A nanobody on a KHA domain: what each substitution teaches

The target is a KHA domain-containing protein from asterids, and the sequence shown may be one domain of it. The target sequence is: MMAEKAYKRKCTVYPFHPWDRKDNTKHGVVLWVPHSIEALVESAVEHLKVSMDSFLFLTEDAAKILDVNMICDNQKLYLITESQ

The binder is a nanobody of 125 residues, numbered here simply in order along the chain. The starting design is: QVQLQESGGGLVQAGGSLRLSCAASGRTSGIFVTGWFRKAPGKEREFVAAINRSGDSTYYADSVKGRFAFSRDNAKNTVYLQMNSLKPEDTAVYYCVALARYRGDSGRRELDIYWGQGTQVTVSS

Co-folded model of the target and the binder:
Amino acid sequence: MMAEKAYKRKCTVYPFHPWDRKDNTKHGVVLWVPHSIEALVESAVEHLKVSMDSFLFLTEDAAKILDVNMICDNQKLYLITESQ
Amino acid sequence: QVQLQESGGGLVQAGGSLRLSCAASGRTSGIFVTGWFRKAPGKEREFVAAINRSGDSTYYADSVKGRFAFSRDNAKNTVYLQMNSLKPEDTAVYYCVALARYRGDSGRRELDIYWGQGTQVTVSS
Repeated sequence: MMAEKAYKRKCTVYPFHPWDRKDNTKHGVVLWVPHSIEALVESAVEHLKVSMDSFLFLTEDAAKILDVNMICDNQKLYLITESQ
Repeated sequence: QVQLQESGGGLVQAGGSLRLSCAASGRTSGIFVTGWFRKAPGKEREFVAAINRSGDSTYYADSVKGRFAFSRDNAKNTVYLQMNSLKPEDTAVYYCVALARYRGDSGRRELDIYWGQGTQVTVSS
């Protein structure tokens, strides 16, 4: 069996849009990239204490991330929720 | 759900000024952030400026601070980017963007980002 950690990726999720340059790096969380966007949102909500009503993941240049397979290892992601 | 139309691009000499406009239509009441990105050939797309709906939070890339100014006309659903002291490195296609939320057919709220078609700004020396 291939060890799961050999293929695991990590990302850092920030609870704000990518152009908010306040130094809130201590409010971001490093998460394992799960098998689905929904699971990633669930994990991020738990650790960031944000609303789950609706969400959008953006890269730093504001491209949408819709599929976890598009997340690179050590990727920074910006979680946009209604509470913004 | 939201359509964005940029205008005001063109050719200008270094040191000159341009004002870009971005008119929004469709479900504009859902827009909570409007902004500008730019893409120059051979470079990655980069953030320029953004403003929230209330206008009390305005963000600028360091490269444009003090030269570019955001404003808006809520009655016309239009935002403006006043670009002063333009430099050749400001040459790019400028894209208006909006973050907006809407309700889908199930009544669930959804967030999305919307992009305009872009307007070319060329700054000659």

Everything that follows, structures and binding effects alike, comes from computation; the effects are plausible, but they are predictions, and nothing here has been measured.

In the starting model, the binder sits against two patches of the target. One centres on the target's Trp19, which meets Val33 of CDR1, Ala50 and Tyr59 of CDR2, Leu99 of CDR3, and the framework residues Phe37 and Phe47. Tyr59 also reaches the target's His17 and Asp20. Nearby, the binder's Arg45 hydrogen-bonds to the backbone of Asp61, and Trp115 lies on Ala62. The other patch belongs mostly to CDR3. Leu111 and Ile113 cover the target's Leu56, with Leu111 also on Ile80 and Thr81, and Ile113 on Leu58 and Lys64. Arg109 pairs with Glu82, Asp112 pairs with Lys64, and Phe32 of CDR1 rests on Ile80. Each trial below changes the running best, and a substitution is carried forward only if the result is predicted to be better.

The first trial combines Arg109→His and Glu110→His, both in CDR3. Arg109 forms a salt bridge with the target's Glu82, while Glu110 only grazes Ser54. The double substitution, applied to this binder, is predicted to yield a binder equivalent to the running best, so the starting design stays. His109 keeps its contact with Glu82 through a hydrogen bond, and His110 still grazes Ser54. A polar ring probably replaces the arginine well enough here.

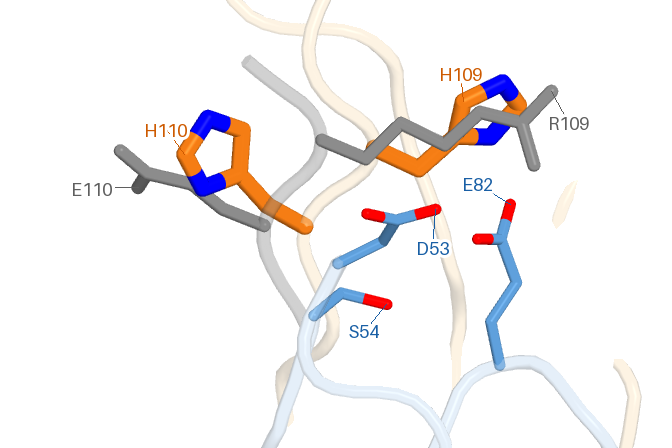
Arg109→His and Glu110→His beside the target's Asp53, Ser54 and Glu82, with the old side chains gray, the new ones orange and the target blue. Here and below, any dashes link polar atoms that lie close in one sampled model; a bond that most other predictions lack is treated as absent in the text.

The next trial is Arg109→Gln alone, which removes the charge that pairs with the target's Glu82. The variant is predicted to bind about as strongly as the running best, which is kept. Gln109 touches Asp53, Ser54 and Glu82 only lightly. The inference is that the lost salt bridge contributes little to the prediction.

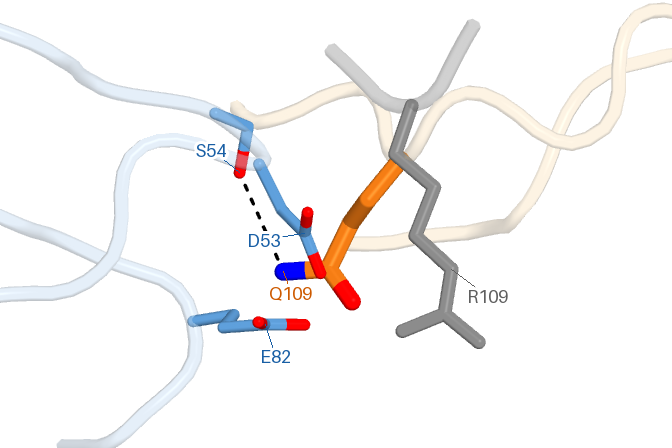
Arg109→Gln, with the target's Asp53, Ser54 and Glu82.

Now Arg109→Lys comes together with Asp112→Tyr. The first keeps a positive charge near the target's Glu82; the second replaces the aspartate that pairs with Lys64. Once both are introduced, the binder becomes, by prediction, a much weaker one, and neither is carried forward. The model gives no reliable placement for the new side chains. Loss of the negative charge opposite Lys64 may contribute, but the pair cannot be separated.

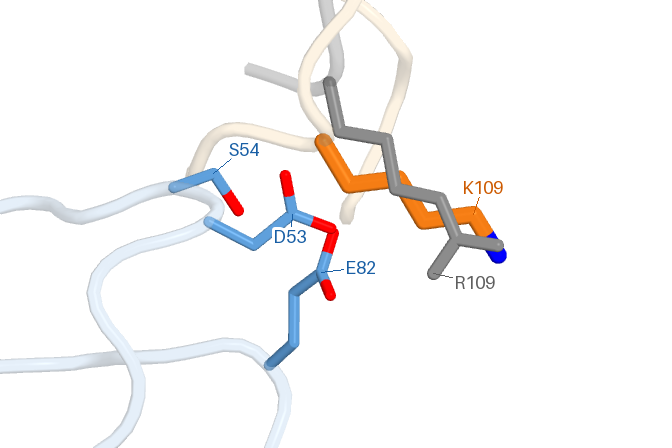
Arg109→Lys laid onto the earlier design's pose, near the target's Asp53, Ser54 and Glu82.

Then a single substitution in CDR3, Ile113→Tyr. Ile113 covers the target's Leu56, Leu58 and Lys64. Applied to this binder, the change is predicted to yield a far looser binder, and the isoleucine stays. No dependable pose emerges for Tyr113. The larger, aromatic side chain probably suits this greasy spot poorly.

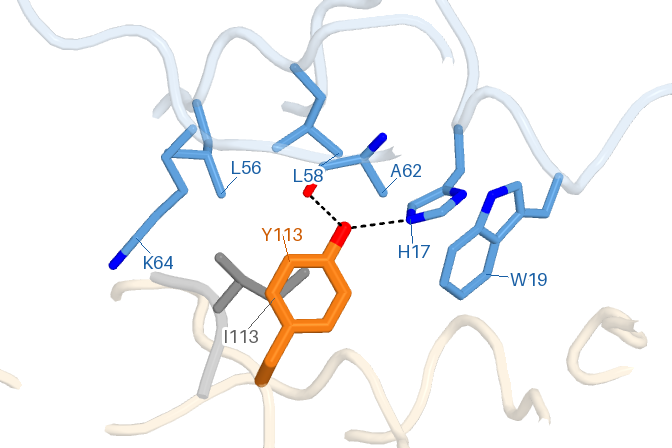
Ile113→Tyr, with the target's His17, Trp19, Leu56, Leu58, Ala62 and Lys64.

The same position returns in a triple trial: Arg101→Tyr, Glu110→Tyr and Ile113→Ala. Arg101 brushes the target's Glu82, Glu110 brushes Ser54, and Ile113 makes the contacts just described. The triple variant is predicted to bind less strongly, so the running best is unchanged. Ala113 keeps Lys64 but loses both leucines, Tyr101 finds no steady partner, and Tyr110 still grazes Ser54. Val33 gains contact with the target's His17. The shorter alanine likely leaves the leucines less covered, though three changes share the result.

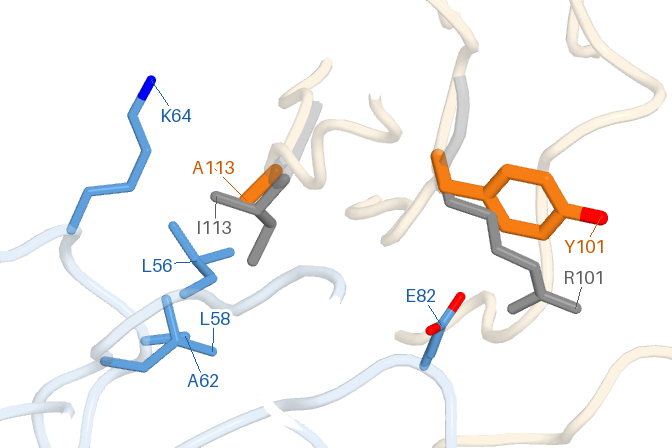
Ile113→Ala and Arg101→Tyr, with the target's Leu56, Leu58, Ala62, Lys64 and Glu82.

Another CDR3 triple follows: Arg101→Gln, Arg109→Gln and Leu111→Lys. Arg101 and Arg109 both face the target's Glu82, and Leu111 lies on Leu56, Ile80 and Thr81. Once these are introduced, the binder becomes a tighter one in the prediction, and all three are carried forward. Lys111 keeps its three contacts and adds a hydrogen bond to Ser54. Gln101 touches Ser54 and Ser83, Gln109 touches Asp53 and Ser54, and Phe32 gains Ser83, while Ile113 gives up Leu56. Lysine may work because its long carbon chain covers the greasy residues while its charged end meets polar ones. Which change matters most is not isolated.

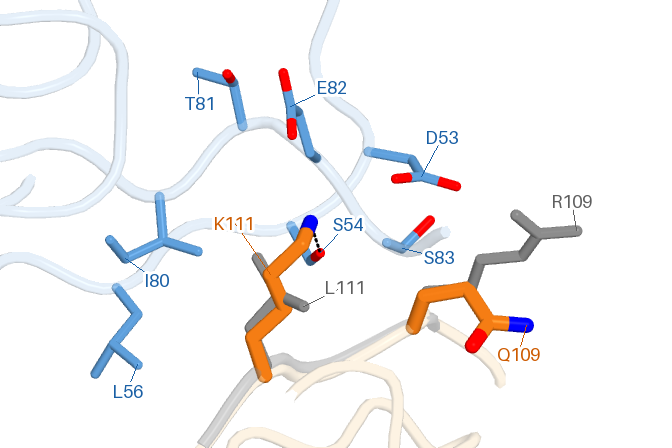
Leu111→Lys and Arg109→Gln, with the target's Asp53, Ser54, Leu56, Ile80, Thr81, Glu82 and Ser83.

Moving to CDR1, the trial is Val33→Thr. Val33 sits on the target's Trp19. The variant, applied to the running best, is expected to be a tighter binder of the target, and Thr33 is carried forward. Yet Thr33 only lightly touches His17 and Trp19, so the contacts do not explain the gain.

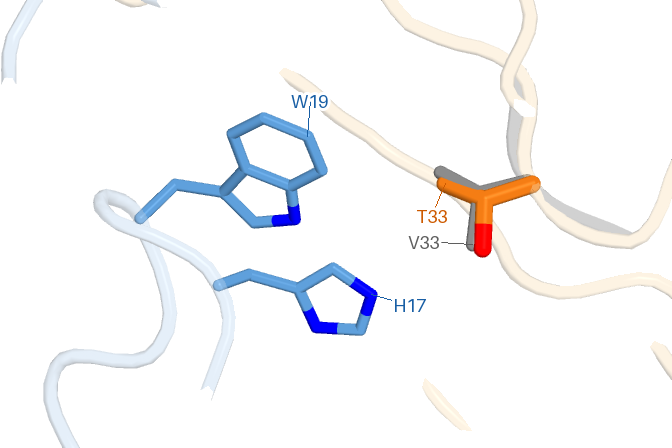
Val33→Thr, with the target's His17 and Trp19.

Next come Asp56→Ser and Ser57→Lys in CDR2, where neither old residue has a steady contact with the target. The double variant is predicted to bind more strongly, and both substitutions are carried forward. The new residues do not settle on the target either. What appears is a salt bridge between the binder's Asp62 and the target's Lys22. Whether that accounts for the improvement is unclear.

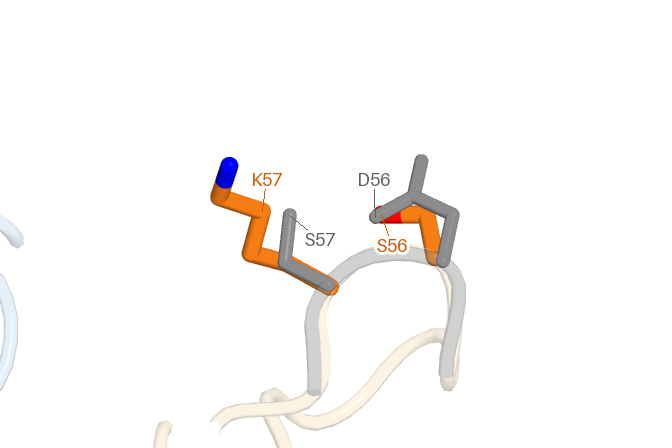
Asp56→Ser and Ser57→Lys, where no target residue lies close enough to be drawn.

In this running best, Lys111 covers the target's Leu56, Ile80 and Ser83, and hydrogen-bonds to the backbone of Ile80 and Glu82. The trial pairs Lys111→Glu with Tyr59→Phe, at the tyrosine that meets His17, Trp19 and Asp20. Once both are introduced, the binder is predicted to become much weaker, and the running best holds. Neither new residue has a trustworthy pose. Reversing the charge at 111, close to the target's Glu82, is a likely problem, but the lost tyrosine hydroxyl may matter too.

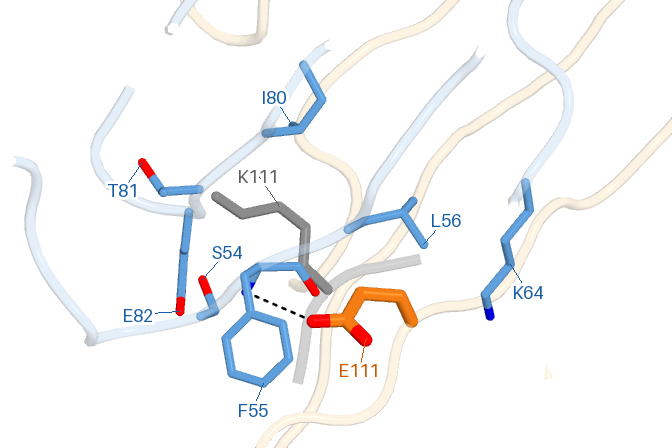
Lys111→Glu, with the target's Ser54, Phe55, Leu56, Lys64, Ile80, Thr81 and Glu82.

Lys111→Glu is tried again, this time with Phe32→Thr. Phe32 now lies across the target's Ile80, Glu82, Ser83 and Gln84. This pair, applied to the running best, is predicted to yield a far looser binder and is dropped. Thr32 only brushes Gln84. Glu111 keeps Leu56 and Ile80 but loses its hydrogen bonds, Tyr59 leaves His17, and Gln101 loses a hydrogen bond to Ser54. A small polar residue probably cannot replace the broad phenyl ring, and the negative charge at 111 may add to the harm.

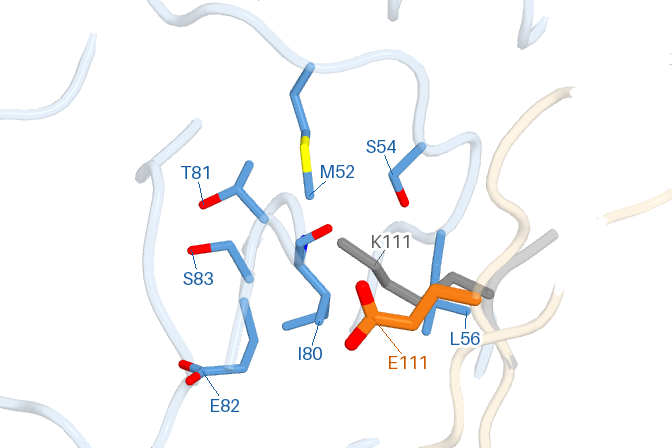
Lys111→Glu, with the target's Met52, Ser54, Leu56, Ile80, Thr81, Glu82 and Ser83.

The following trial joins Gln109→Arg, at a residue resting on the target's Asp53, with Lys111→Val. The variant is predicted to bind less strongly, and the running best remains. Arg109 gains salt bridges with Asp53 and Glu82, while Val111 covers Ser54, Leu56 and Ile80 without lysine's hydrogen bonds. Phe32 loses Gln84, and Asp112 loses its packing against Lys64. The new salt bridges evidently do not make up for the rest, perhaps because valine has no polar end.

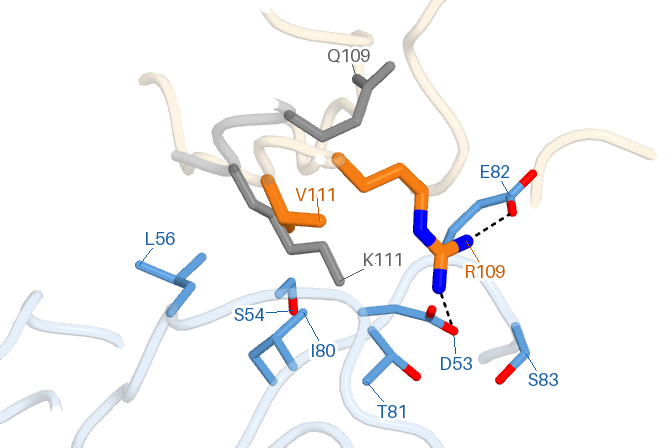
Lys111→Val and Gln109→Arg, with the target's Asp53, Ser54, Leu56, Ile80, Thr81, Glu82 and Ser83.

Phe32→Pro and Gln109→Glu come next, replacing the ring over Ile80 to Gln84 and the glutamine on Asp53. With both in place, the binder becomes a much weaker one by prediction, and neither is kept. Pro32 has no steady contact, and Glu109 only skims Asp53 and Ser54. Some contacts appear elsewhere, including a salt bridge from Lys57 to the target's Asp20. Losing the aromatic surface is a likely cost, and glutamate near Asp53 places like charges together.

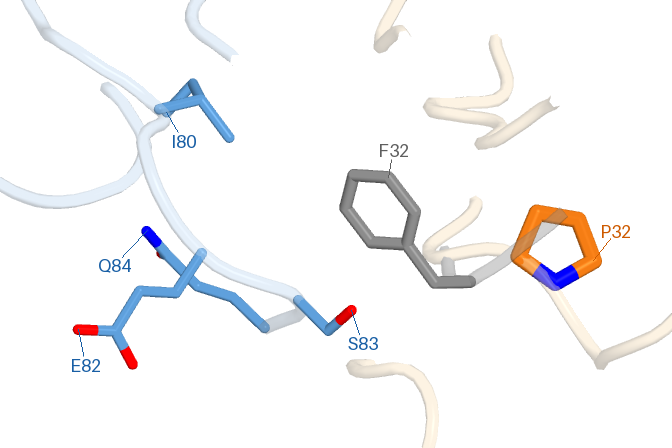
Phe32→Pro, with the target's Ile80, Glu82, Ser83 and Gln84.

A subtler trial is Ile113→Leu, at a residue now resting on the target's Leu58. Applied to this binder, it is predicted to yield a looser binder, so isoleucine stays. Leu113 shifts to Ala62 and Lys64, Lys111 loses Ser83, and Asp112 loses its packing on Lys64. Since leucine is as greasy as isoleucine and equal in size, side-chain shape probably matters here.

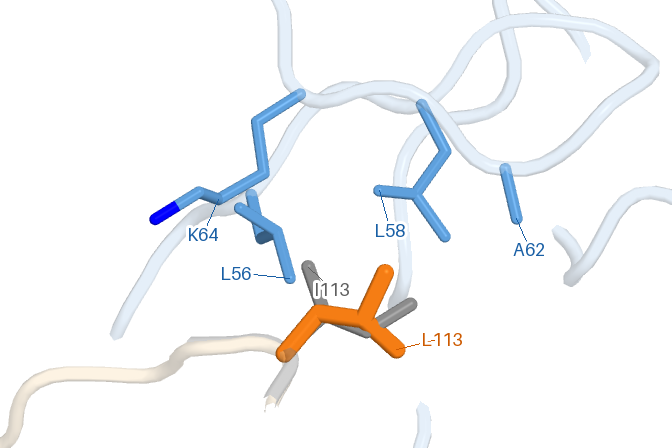
Ile113→Leu, with the target's Leu56, Leu58, Ala62 and Lys64.

Back in CDR1, the trial is Thr33→Met, where threonine only grazes the target's Trp19 and Glu82. The methionine variant is predicted to bind about as strongly as the running best, which is retained. Met33 makes fuller contact with His17 and Trp19, but the extra greasy contact appears to bring no predicted advantage.

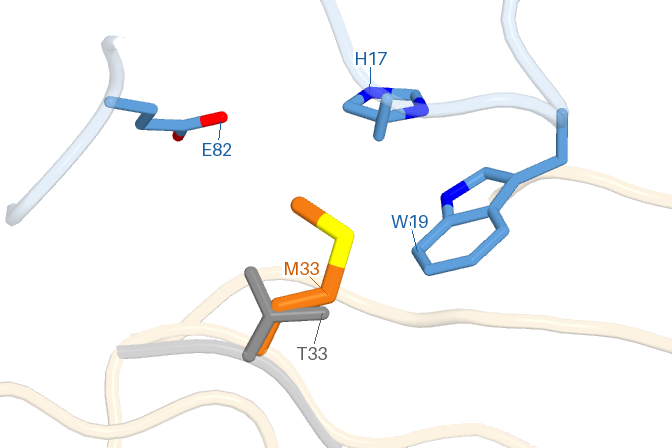
Thr33→Met, with the target's His17, Trp19 and Glu82.

Tyr59→His is then combined with Asp112→His. Tyr59 meets the target's His17, Trp19 and Asp20; Asp112 forms a salt bridge with Lys64. Once the two are introduced, the binder becomes a far weaker one in the prediction, and both are set aside. The pose is unreliable at both sites. Histidine offers Lys64 no negative charge, and it is a smaller ring than tyrosine; either could contribute.

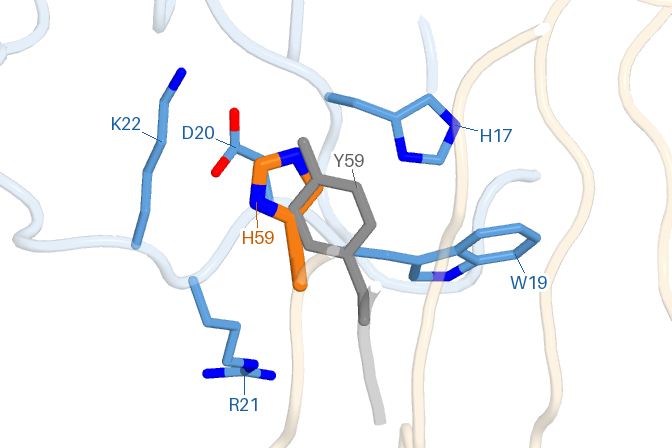
Tyr59→His, with the target's His17, Trp19, Asp20, Arg21 and Lys22.

The next pair is Phe32→Met and Ala50→Ile. Phe32 spans the target's Ile80, Glu82, Ser83 and Gln84, and Ala50 sits on Trp19. The variant is predicted to yield a much looser binder, and the running best stands. Met32 just grazes Ser83. Ile50 still meets Trp19, but Tyr59 loses His17, Trp19 and Asp20 altogether. The bulkier Ile50 may disturb its surroundings, while methionine lacks the aromatic face; the trial cannot divide the blame.

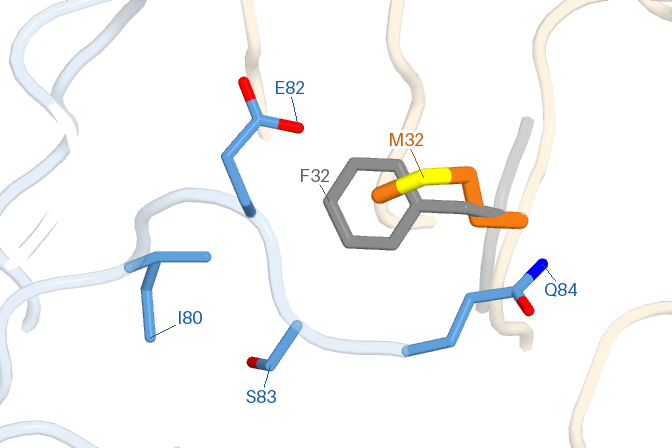
Phe32→Met, with the target's Ile80, Glu82, Ser83 and Gln84.

In CDR3, Gln101→Leu joins Asp112→Gln. Gln101 hydrogen-bonds to the target's Ser54 and rests on Ser83, and Asp112 pairs with Lys64. This variant is predicted to bind less strongly and is not carried forward. Leu101 only skims the two serines, and Gln112 keeps a hydrogen bond to Lys64 without the charge. Both changes give up polar or charged pairing, which fits the outcome.

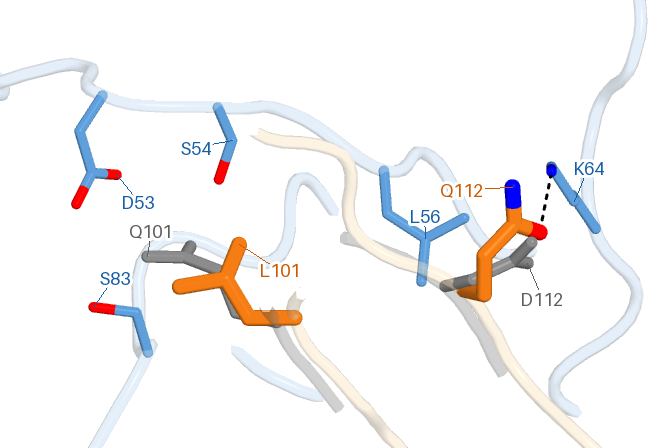
Gln101→Leu and Asp112→Gln, with the target's Asp53, Ser54, Leu56, Lys64 and Ser83.

A greasier triple follows: Tyr59→Leu, Glu110→Leu and Asp112→Phe. The old residues meet His17, Trp19 and Asp20; Ser54, lightly; and Lys64, in that order. With all three introduced, the binder is expected to become much weaker, and the running best is untouched. No new side chain is placed with confidence. Losing both the aromatic ring at 59 and the charge at 112 is a reasonable, unproven explanation.

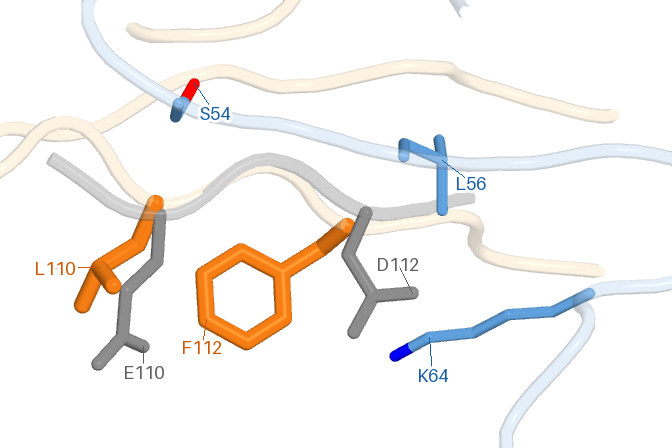
Asp112→Phe and Glu110→Leu laid onto the earlier design's pose, near the target's Ser54, Leu56 and Lys64.

Another trial pairs Tyr59→Val with Leu99→Phe, two residues that share the target's Trp19. Applied to the running best, the pair is predicted to yield a far looser binder, so neither is kept. Phe99 reaches His17, Trp19, Leu56, Leu58 and Ile80, but Val59 retains only Trp19. More contact from Phe99 does not rescue the design, perhaps because valine cannot replace tyrosine's ring and hydroxyl.

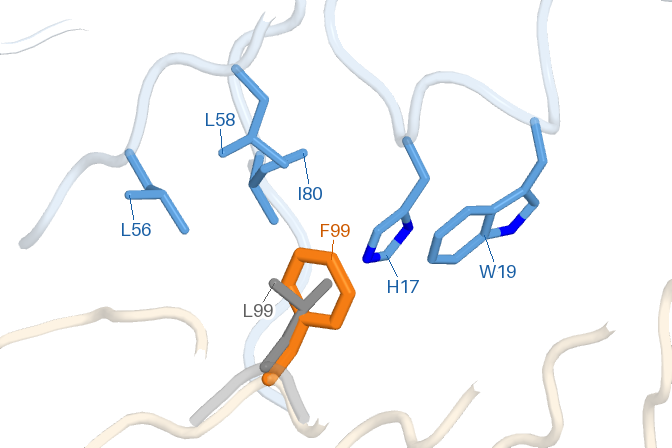
Leu99→Phe, with the target's His17, Trp19, Leu56, Leu58 and Ile80.

The overall best is therefore the design that emerged from the CDR2 double substitution. It carries Thr33, Ser56, Lys57, Gln101, Gln109 and Lys111, and is predicted to bind far more strongly than the start: QVQLQESGGGLVQAGGSLRLSCAASGRTSGIFTTGWFRKAPGKEREFVAAINRSGSKTYYADSVKGRFAFSRDNAKNTVYLQMNSLKPEDTAVYYCVALAQYRGDSGRQEKDIYWGQGTQVTVSS

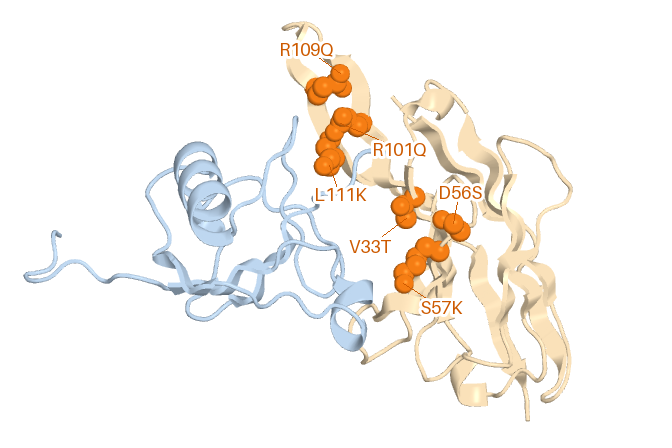
The whole final complex, with the target pale blue, the binder pale orange and the side chains that differ from the start as orange spheres.

So what does this target want from a binder? The predictions favor an aromatic residue at 59, and tyrosine in particular, against the target's His17, Trp19 and Asp20. Phenylalanine, histidine, leucine and valine all accompany large predicted losses, though always with another substitution. They also favor phenylalanine at 32, over Ile80 and the polar tail from Glu82 to Gln84; threonine, proline and methionine fare badly there, again in company.

At 111, a long side chain with a positive end looks best, covering Leu56 and Ile80 while reaching polar partners; glutamate is the one to avoid, and valine falls short, though each was tried only alongside another change. At 113, isoleucine is the clearest case, because tyrosine and leucine each lose in the predictions when tested alone. At 112, keep the negative charge facing Lys64, since every replacement appears in a losing combination. At 101, glutamine's polar link to Ser54 seems worth keeping over leucine.

Position 109 is more forgiving: histidine or glutamine can stand in for the original arginine, and an added salt bridge guarantees nothing. Position 33 accepts threonine or methionine equally, with threonine predicted to improve on valine. Trp19 also rests against Phe37, Phe47, Ala50 and Leu99; the two phenylalanines are never varied, so their importance is inferred from contact alone. The broader lesson is to match charge and shape at each spot, and not to assume that more contact means a better predicted result.